Biochemist: The target is a GTPase, or possibly one domain of it.

Target sequence: MTLTALVSGGSAGMRETAIYSALEQDLARSGVHLGTALILEGLPDGKAAKLPPGLEHDLDIKRIAPGCLCCIGNLTLRVTLNRLLRKPPARLYISIADSTHLAQLRAFLLLPPYDDFLEMTADLAV

Starting binder: NREEKREEYKEEIKDFFYELLEEYLKQGGKAEILKKIIEKNMDYQFPDELEYVSREEIIDLLKEVIKEFQ

Folding the sequences together gives this model.
Amino acid sequence: MTLTALVSGGSAGMRETAIYSALEQDLARSGVHLGTALILEGLPDGKAAKLPPGLEHDLDIKRIAPGCLCCIGNLTLRVTLNRLLRKPPARLYISIADSTHLAQLRAFLLLPPYDDFLEMTADLAV
Amino acid sequence: NREEKREEYKEEIKDFFYELLEEYLKQGGKAEILKKIIEKNMDYQFPDELEYVSREEIIDLLKEVIKEFQ
């Protein structure tokens, strides 16, 4: 099972910073980097957050285009997620820009086939 | 090296497009609509890849994949 947390709102850089802070806290608590994948919605412009030292080897980062749920966003997310789950990570963070879509995303992830792969954990605060 | 990275990205993009198109067509989507969506969202979808592979090349890869489904 892949431990999965959602992150929403703020800027793309703020969401990435929240994820990296959570990873640093987990390392400090457990002393171990979990195999971790990120699926990030948002502009790469200016890369507001730097990749923390020591995490580069264990992070698999995938980006998805922002978009409407009916066109490219959900399609791109589904294809990206399916490809990633061919070799499931221990930990997954999914970052979306629009918090009003969070419930829809969570519902989508709780349906087959993802309900067999994913264990949903608490959302990250931005 | 740069050329090796560029070829890696091209192969990854093509594989991504193959799976993307397959899934979109299953939902009743049309390849021309997907192409327009990719053109509009290129910078968001392929930010790192665009440093090695041009926009035109990425669209050509999508066109190649579309031909494989016809």

All structures and effects on binding here are a model's predictions, presumably reasonable but not measured.

What happens with E12G and L20I in the binder's helix 1, D43L in helix 2 and D48S in helix 3?

Structural biologist: Computed binding goes down. Neither the start nor this variant has a reliable placement on the target, so contacts cannot explain the drop. The start remains the working design.

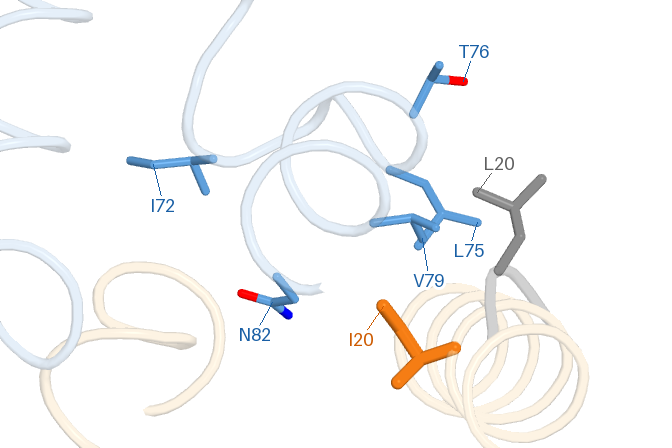
L20I near target I72, L75, T76 and V79, with the old side chain gray, the new one orange and target residues blue. Only one of the repeated predictions is pictured each time, with dashes for its possible hydrogen bonds; the discussion ignores those that don't recur across predictions.

Biochemist: And I37Y alone, in helix 2?

Structural biologist: That takes computed binding up. The binder now has a defined pose, with Y37 against target I72. The larger aromatic ring probably reaches that hydrophobic loop residue more easily than isoleucine does. This becomes the working design.

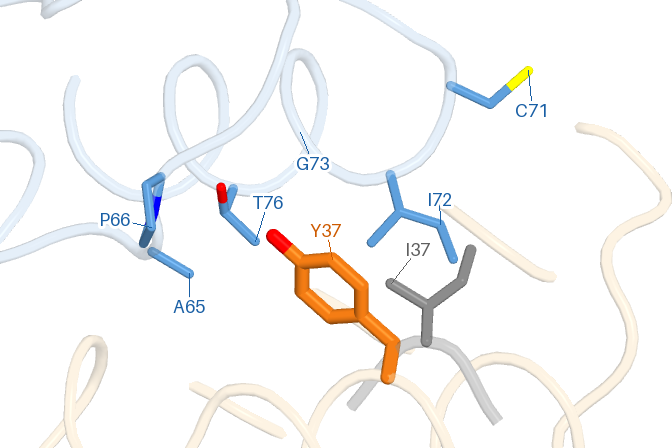
I37Y with target A65, P66, I72 and T76.

Biochemist: What about L20K in helix 1 with P47A in the loop after helix 2?

Structural biologist: Computed binding goes down sharply, and the pose becomes uncertain. Binder L20 normally nestles against target L75, T76 and V79, and binder P47 against target L43 and R63. Burying a charge or removing the proline ring could each be costly.

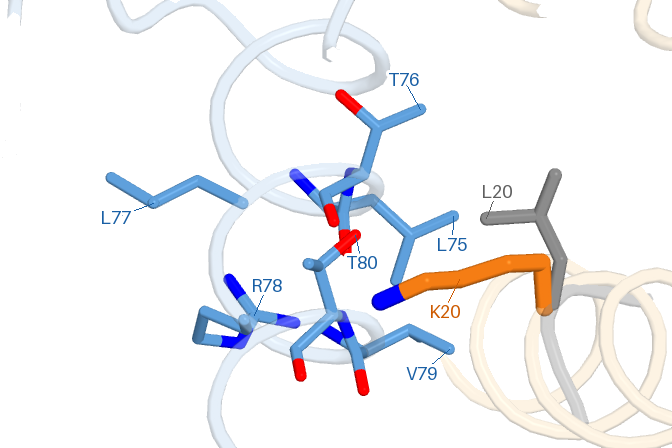
L20K, laid onto the earlier pose, near target L75, T76 and V79.

Biochemist: How does E23Y in helix 1 fare?

Structural biologist: It brings computed binding down. Binder E23 lies against target L75 and forms a salt bridge with R78. Tyrosine cannot keep that charge pair and may be too bulky, though the variant's placement is too doubtful to tell.

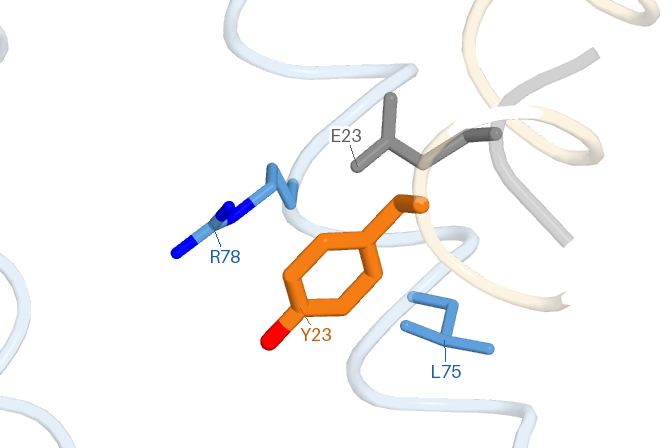
E23Y beside target L75 and R78.

Biochemist: Suppose Y24N in helix 1 comes with L34F, D43P and Y44G in helix 2?

Structural biologist: Computed binding goes a long way down, with no clear pose left. The binder loses the Y24 ring from target I72 and L75, and the Y44 ring from target G42, L43, A65 and P66. Binder L34 and D43 only graze the target, but proline may distort their helix. No single mutation can be blamed.

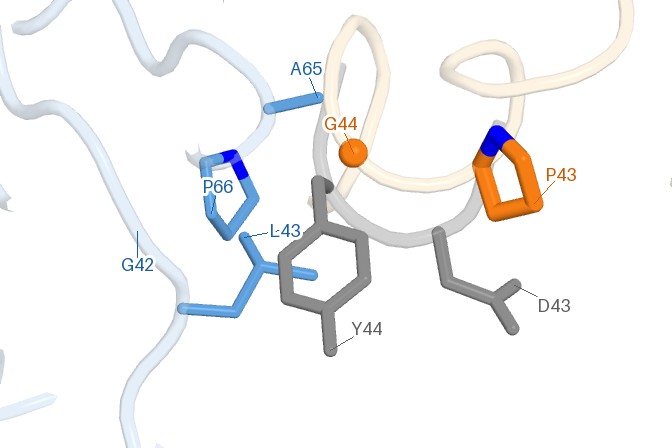
Y44G and D43P with target G42, L43, A65 and P66.

Biochemist: What of D15L and L20I in helix 1, plus L34V and Y44I in helix 2?

Structural biologist: Computed binding goes down, and the model cannot settle on a pose. Binder D15 only skims target R83, and binder L34 target I72, whereas binder L20 and Y44 are well seated. Their replacements stay hydrophobic, but beta-branched side chains differ in shape and suit helices less, which may matter.

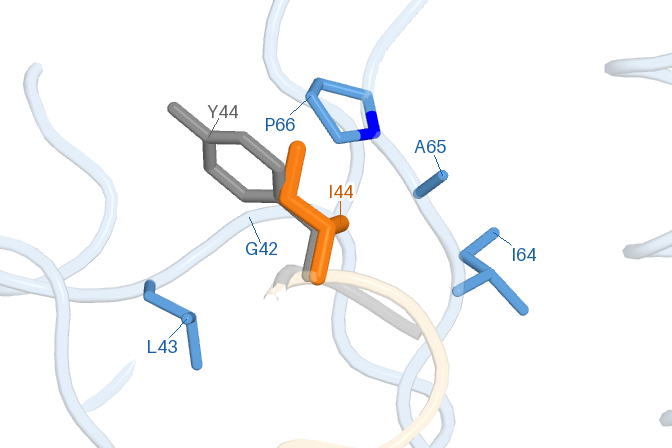
Y44I, laid onto the earlier pose, near target G42, L43, A65 and P66.

Biochemist: And F16Y in helix 1 with Y37M?

Structural biologist: Here too computed binding goes down. Binder Y16 keeps phenylalanine's contacts with target V79 and R83, binder M37 keeps target I72 and adds C68, and binder D15 gains a salt bridge to target R83. These contacts don't explain the decline.

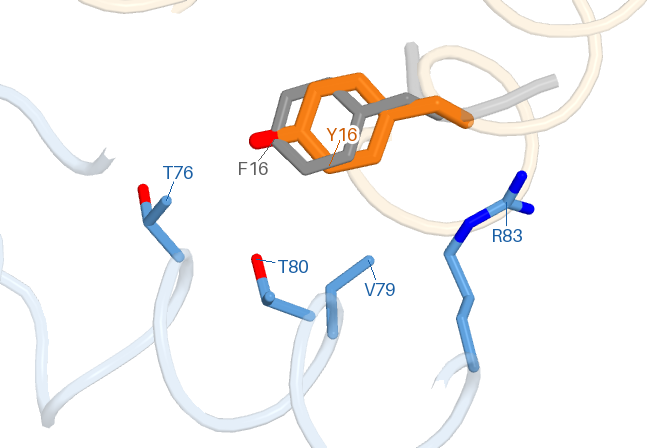
F16Y with target T76, V79, T80 and R83.

Biochemist: What do I33V and D43E, both in helix 2, do?

Structural biologist: Computed binding goes up, and both join the working design. Before and after, binder position 33 just brushes target I72, and binder position 43 brushes target L43. Both are conservative changes at the rim, and the contacts offer no reason for the gain.

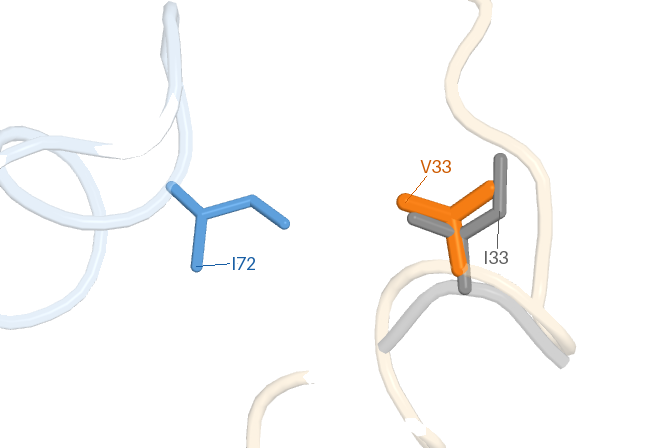
I33V beside target I72.

Biochemist: How about Y37R with P47D?

Structural biologist: Computed binding goes down steeply. Binder R37 leaves target I72 and only skims P66 and C68, while binder D47 loses target L43 and hardly reaches R63. Binder Y44 also trades target A65 and P66 for hydrogen bonds to the L40 and G42 backbone. Charged side chains seem poor substitutes for these packed rings.

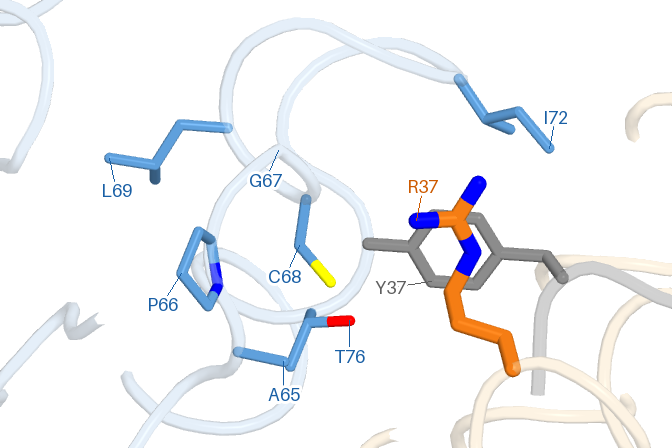
Y37R with target P66, C68 and I72.

Biochemist: And Q45L, in helix 2?

Structural biologist: That alone sends computed binding far down. Binder Q45 hydrogen-bonds to the target backbone at R63 and A65, while leucine makes only glancing contact with target A65 and T76. Exposed backbone groups need polar partners, so losing the amide is the likely cause.

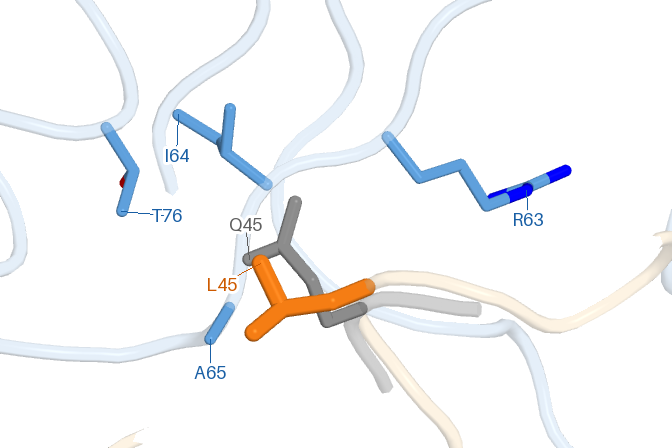
Q45L with target R63, I64, A65 and T76.

Biochemist: What comes of Y24H, E43D and D48F, with D60N in helix 4?

Structural biologist: Computed binding goes down. Binder H24 still meets target I72 and L75, binder F48 newly reaches target A48, and binder Q27 gains a hydrogen bond to target R78. Binder D43 stays marginal, and position 60 has no lasting contact. The smaller, more polar histidine may cover its hydrophobic patch less well, but it isn't tested alone.

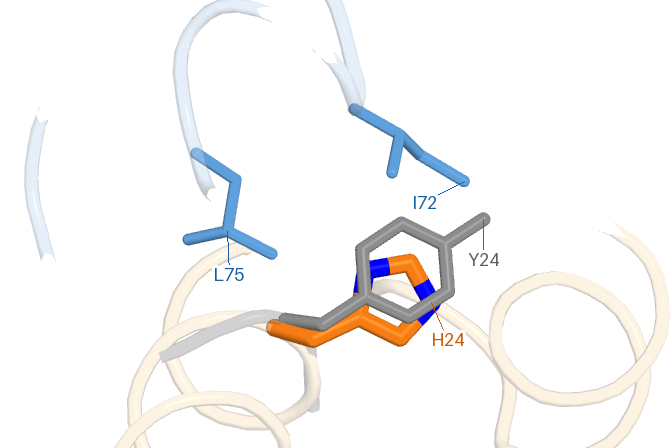
Y24H beside target I72 and L75.

Biochemist: What does L34G do by itself?

Structural biologist: Computed binding goes down heavily, and no dependable pose remains. Binder L34 has only faint contact with target I72, so its role is probably structural. Glycine could loosen helix 2 and leave a hole in the binder's core.

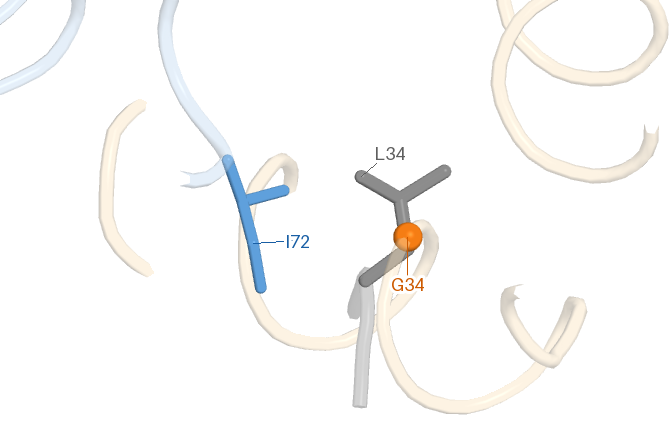
L34G near target I72.

Biochemist: And Q27M, in helix 1?

Structural biologist: Computed binding holds about steady. Binder Q27 lightly touches target L75 and R78, whereas methionine rests on target C71, and binder Y37 picks up target A65. The new contacts bring no clear benefit, so the working design keeps Q27.

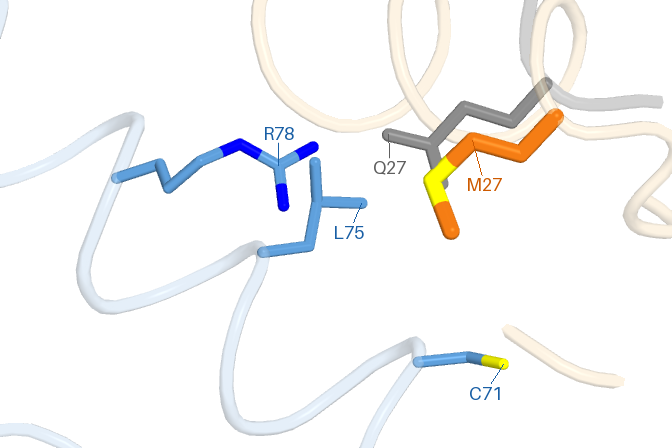
Q27M with target C71, L75 and R78.

Biochemist: What if Y37I restores the starting residue?

Structural biologist: Computed binding goes down a great deal. Without the binder's ring against target I72, the placement is uncertain again, suggesting that this tyrosine anchors the working design.

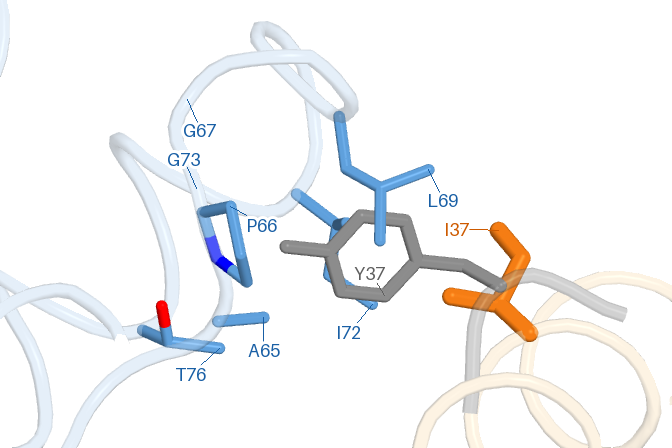
Y37I with target A65, P66, L69 and I72.

Biochemist: How does Y24W compare?

Structural biologist: Computed binding is essentially unchanged. Tryptophan covers target I72 and L75 as tyrosine does, so the patch appears to accept a larger ring without rewarding it. Binder Y24 stays.

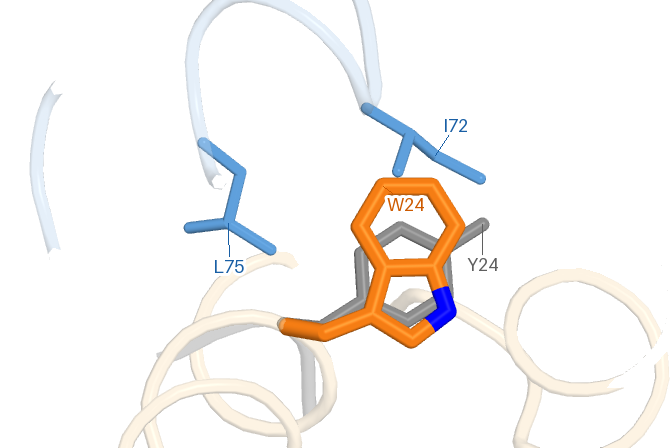
Y24W beside target I72 and L75.

Biochemist: And reversing a charge with E43R?

Structural biologist: Computed binding goes up, and the working design takes R43. Like glutamate, it only grazes target L43, but binder Y37 now lies against target A65 and hydrogen-bonds to the P66 backbone. The benefit may be indirect, through altered electrostatics or the seating of helix 2.

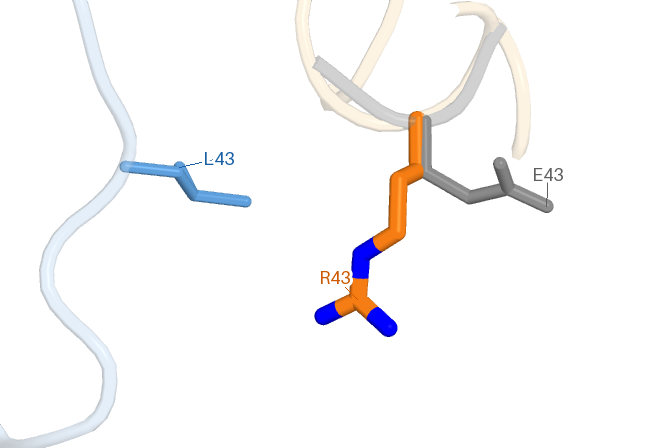
E43R near target L43.

Biochemist: What about E23L and Q27Y in helix 1, with A31P and R43K in helix 2?

Structural biologist: Together they move computed binding up, and all are carried forward. Binder L23 gives up the salt bridge but lies against target L75 and R78, presumably using arginine's aliphatic stem. Binder Y27 reaches target I72 and hydrogen-bonds to R78, perhaps replacing the lost polar partner. Binder P31 has no lasting target contact, and K43 stays peripheral.

Elsewhere, binder F16 shifts from target R83 to T76, and binder N41 from target A65 to P66. Binder Q45 adds target T76, while binder Y44 lets go of target A65. The credit belongs to the set.

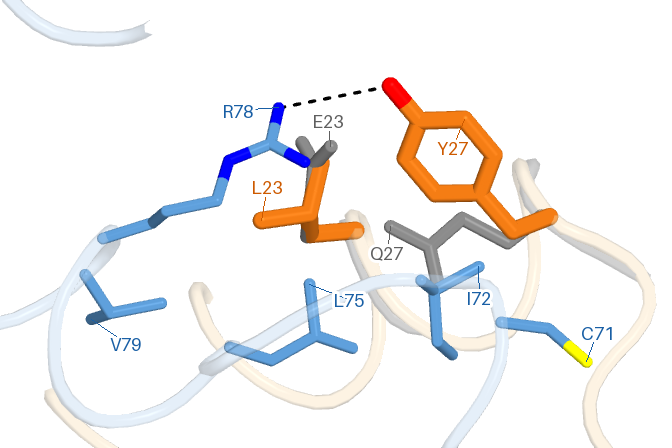
E23L and Q27Y with target I72, L75 and R78.

Biochemist: And P47L alone?

Structural biologist: Computed binding goes down sharply, and the pose is no longer trustworthy. Binder P47 fits against target L43 and R63. Leucine is hydrophobic too, so proline's compact shape or its restraint of the loop is probably what counts.

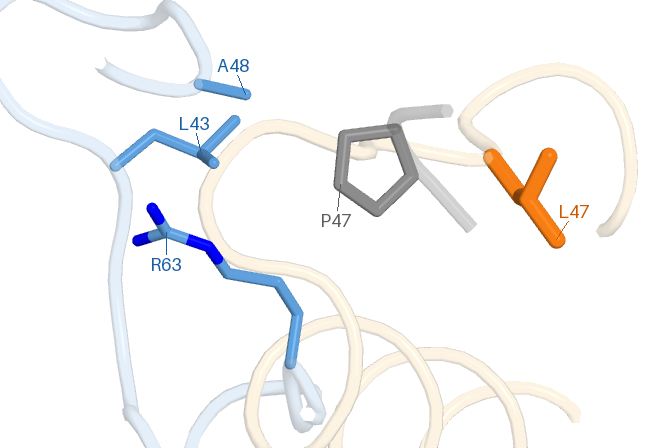
P47L, laid onto the earlier pose, near target L43, A48 and R63.

Biochemist: What does Y37I do in this working design?

Structural biologist: Computed binding goes down, though less than before. Tyrosine's contacts with target A65 and L69 vanish, along with its hydrogen bond to the P66 backbone, and isoleucine meets target L75 in a shifted pose. Binder F16 and L20 lose target T76, and binder E19 loses its salt bridge to target R83. Binder D15 instead pairs with target R83 and R86, and binder E12 makes a backbone hydrogen bond to R83, which may cushion the loss. Y37 stays.

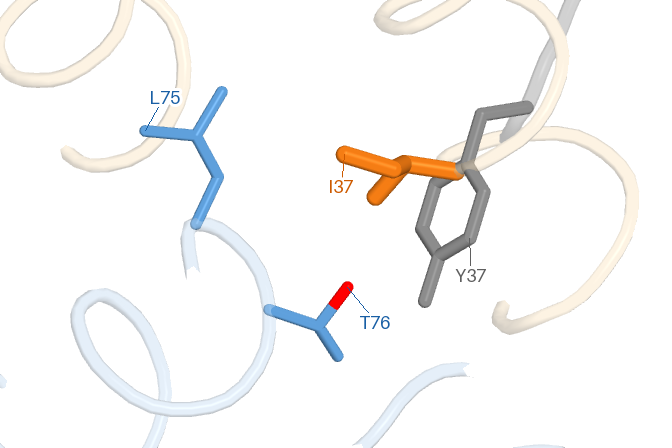
Y37I, with the old binder laid onto the new pose, near target L75 and T76.

Biochemist: Which design comes out best overall?

Structural biologist: The one carrying E23L, Q27Y, A31P, I33V, I37Y and D43K relative to the start. Its computed binding is far higher, and its interface is confidently predicted.

Final binder: NREEKREEYKEEIKDFFYELLELYLKYGGKPEVLKKYIEKNMKYQFPDELEYVSREEIIDLLKEVIKEFQ

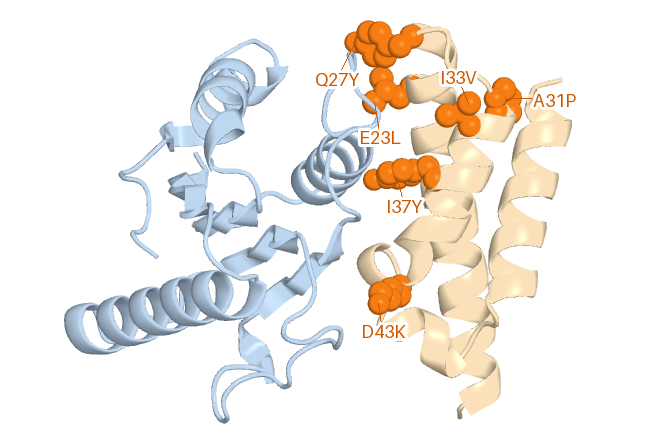
The whole final complex, with the target pale blue, the binder pale orange and side chains that differ from the start as orange spheres.

Biochemist: So what does this target want from a binder?

Structural biologist: The predictions favor a hydrophobic face on binder helix 1, with F16, L20, L23 and a large aromatic at 24 covering the target's L75, T76 and V79 and nearby L69 and I72. Polar partners flank it: binder E19 pairs with target R83 and R86, and binder Y27 hydrogen-bonds to target R78.

Along the target's R63 to L69 stretch, they favor tyrosine at binder position 37 and glutamine at 45, both bonding to backbone, and proline at 47. Single mutations support each of these. Binder Y44 and N41 add packing around target P66, and at binder position 43 a positive charge seems preferable to a negative one.

They disfavor isoleucine at 37, leucine at 45 or 47, and glycine at 34, even though that position hardly meets the target. Less certainly, since the mutations come in groups, they disfavor charges at 20, 37 and 47, and losing the large rings at 24 and 44.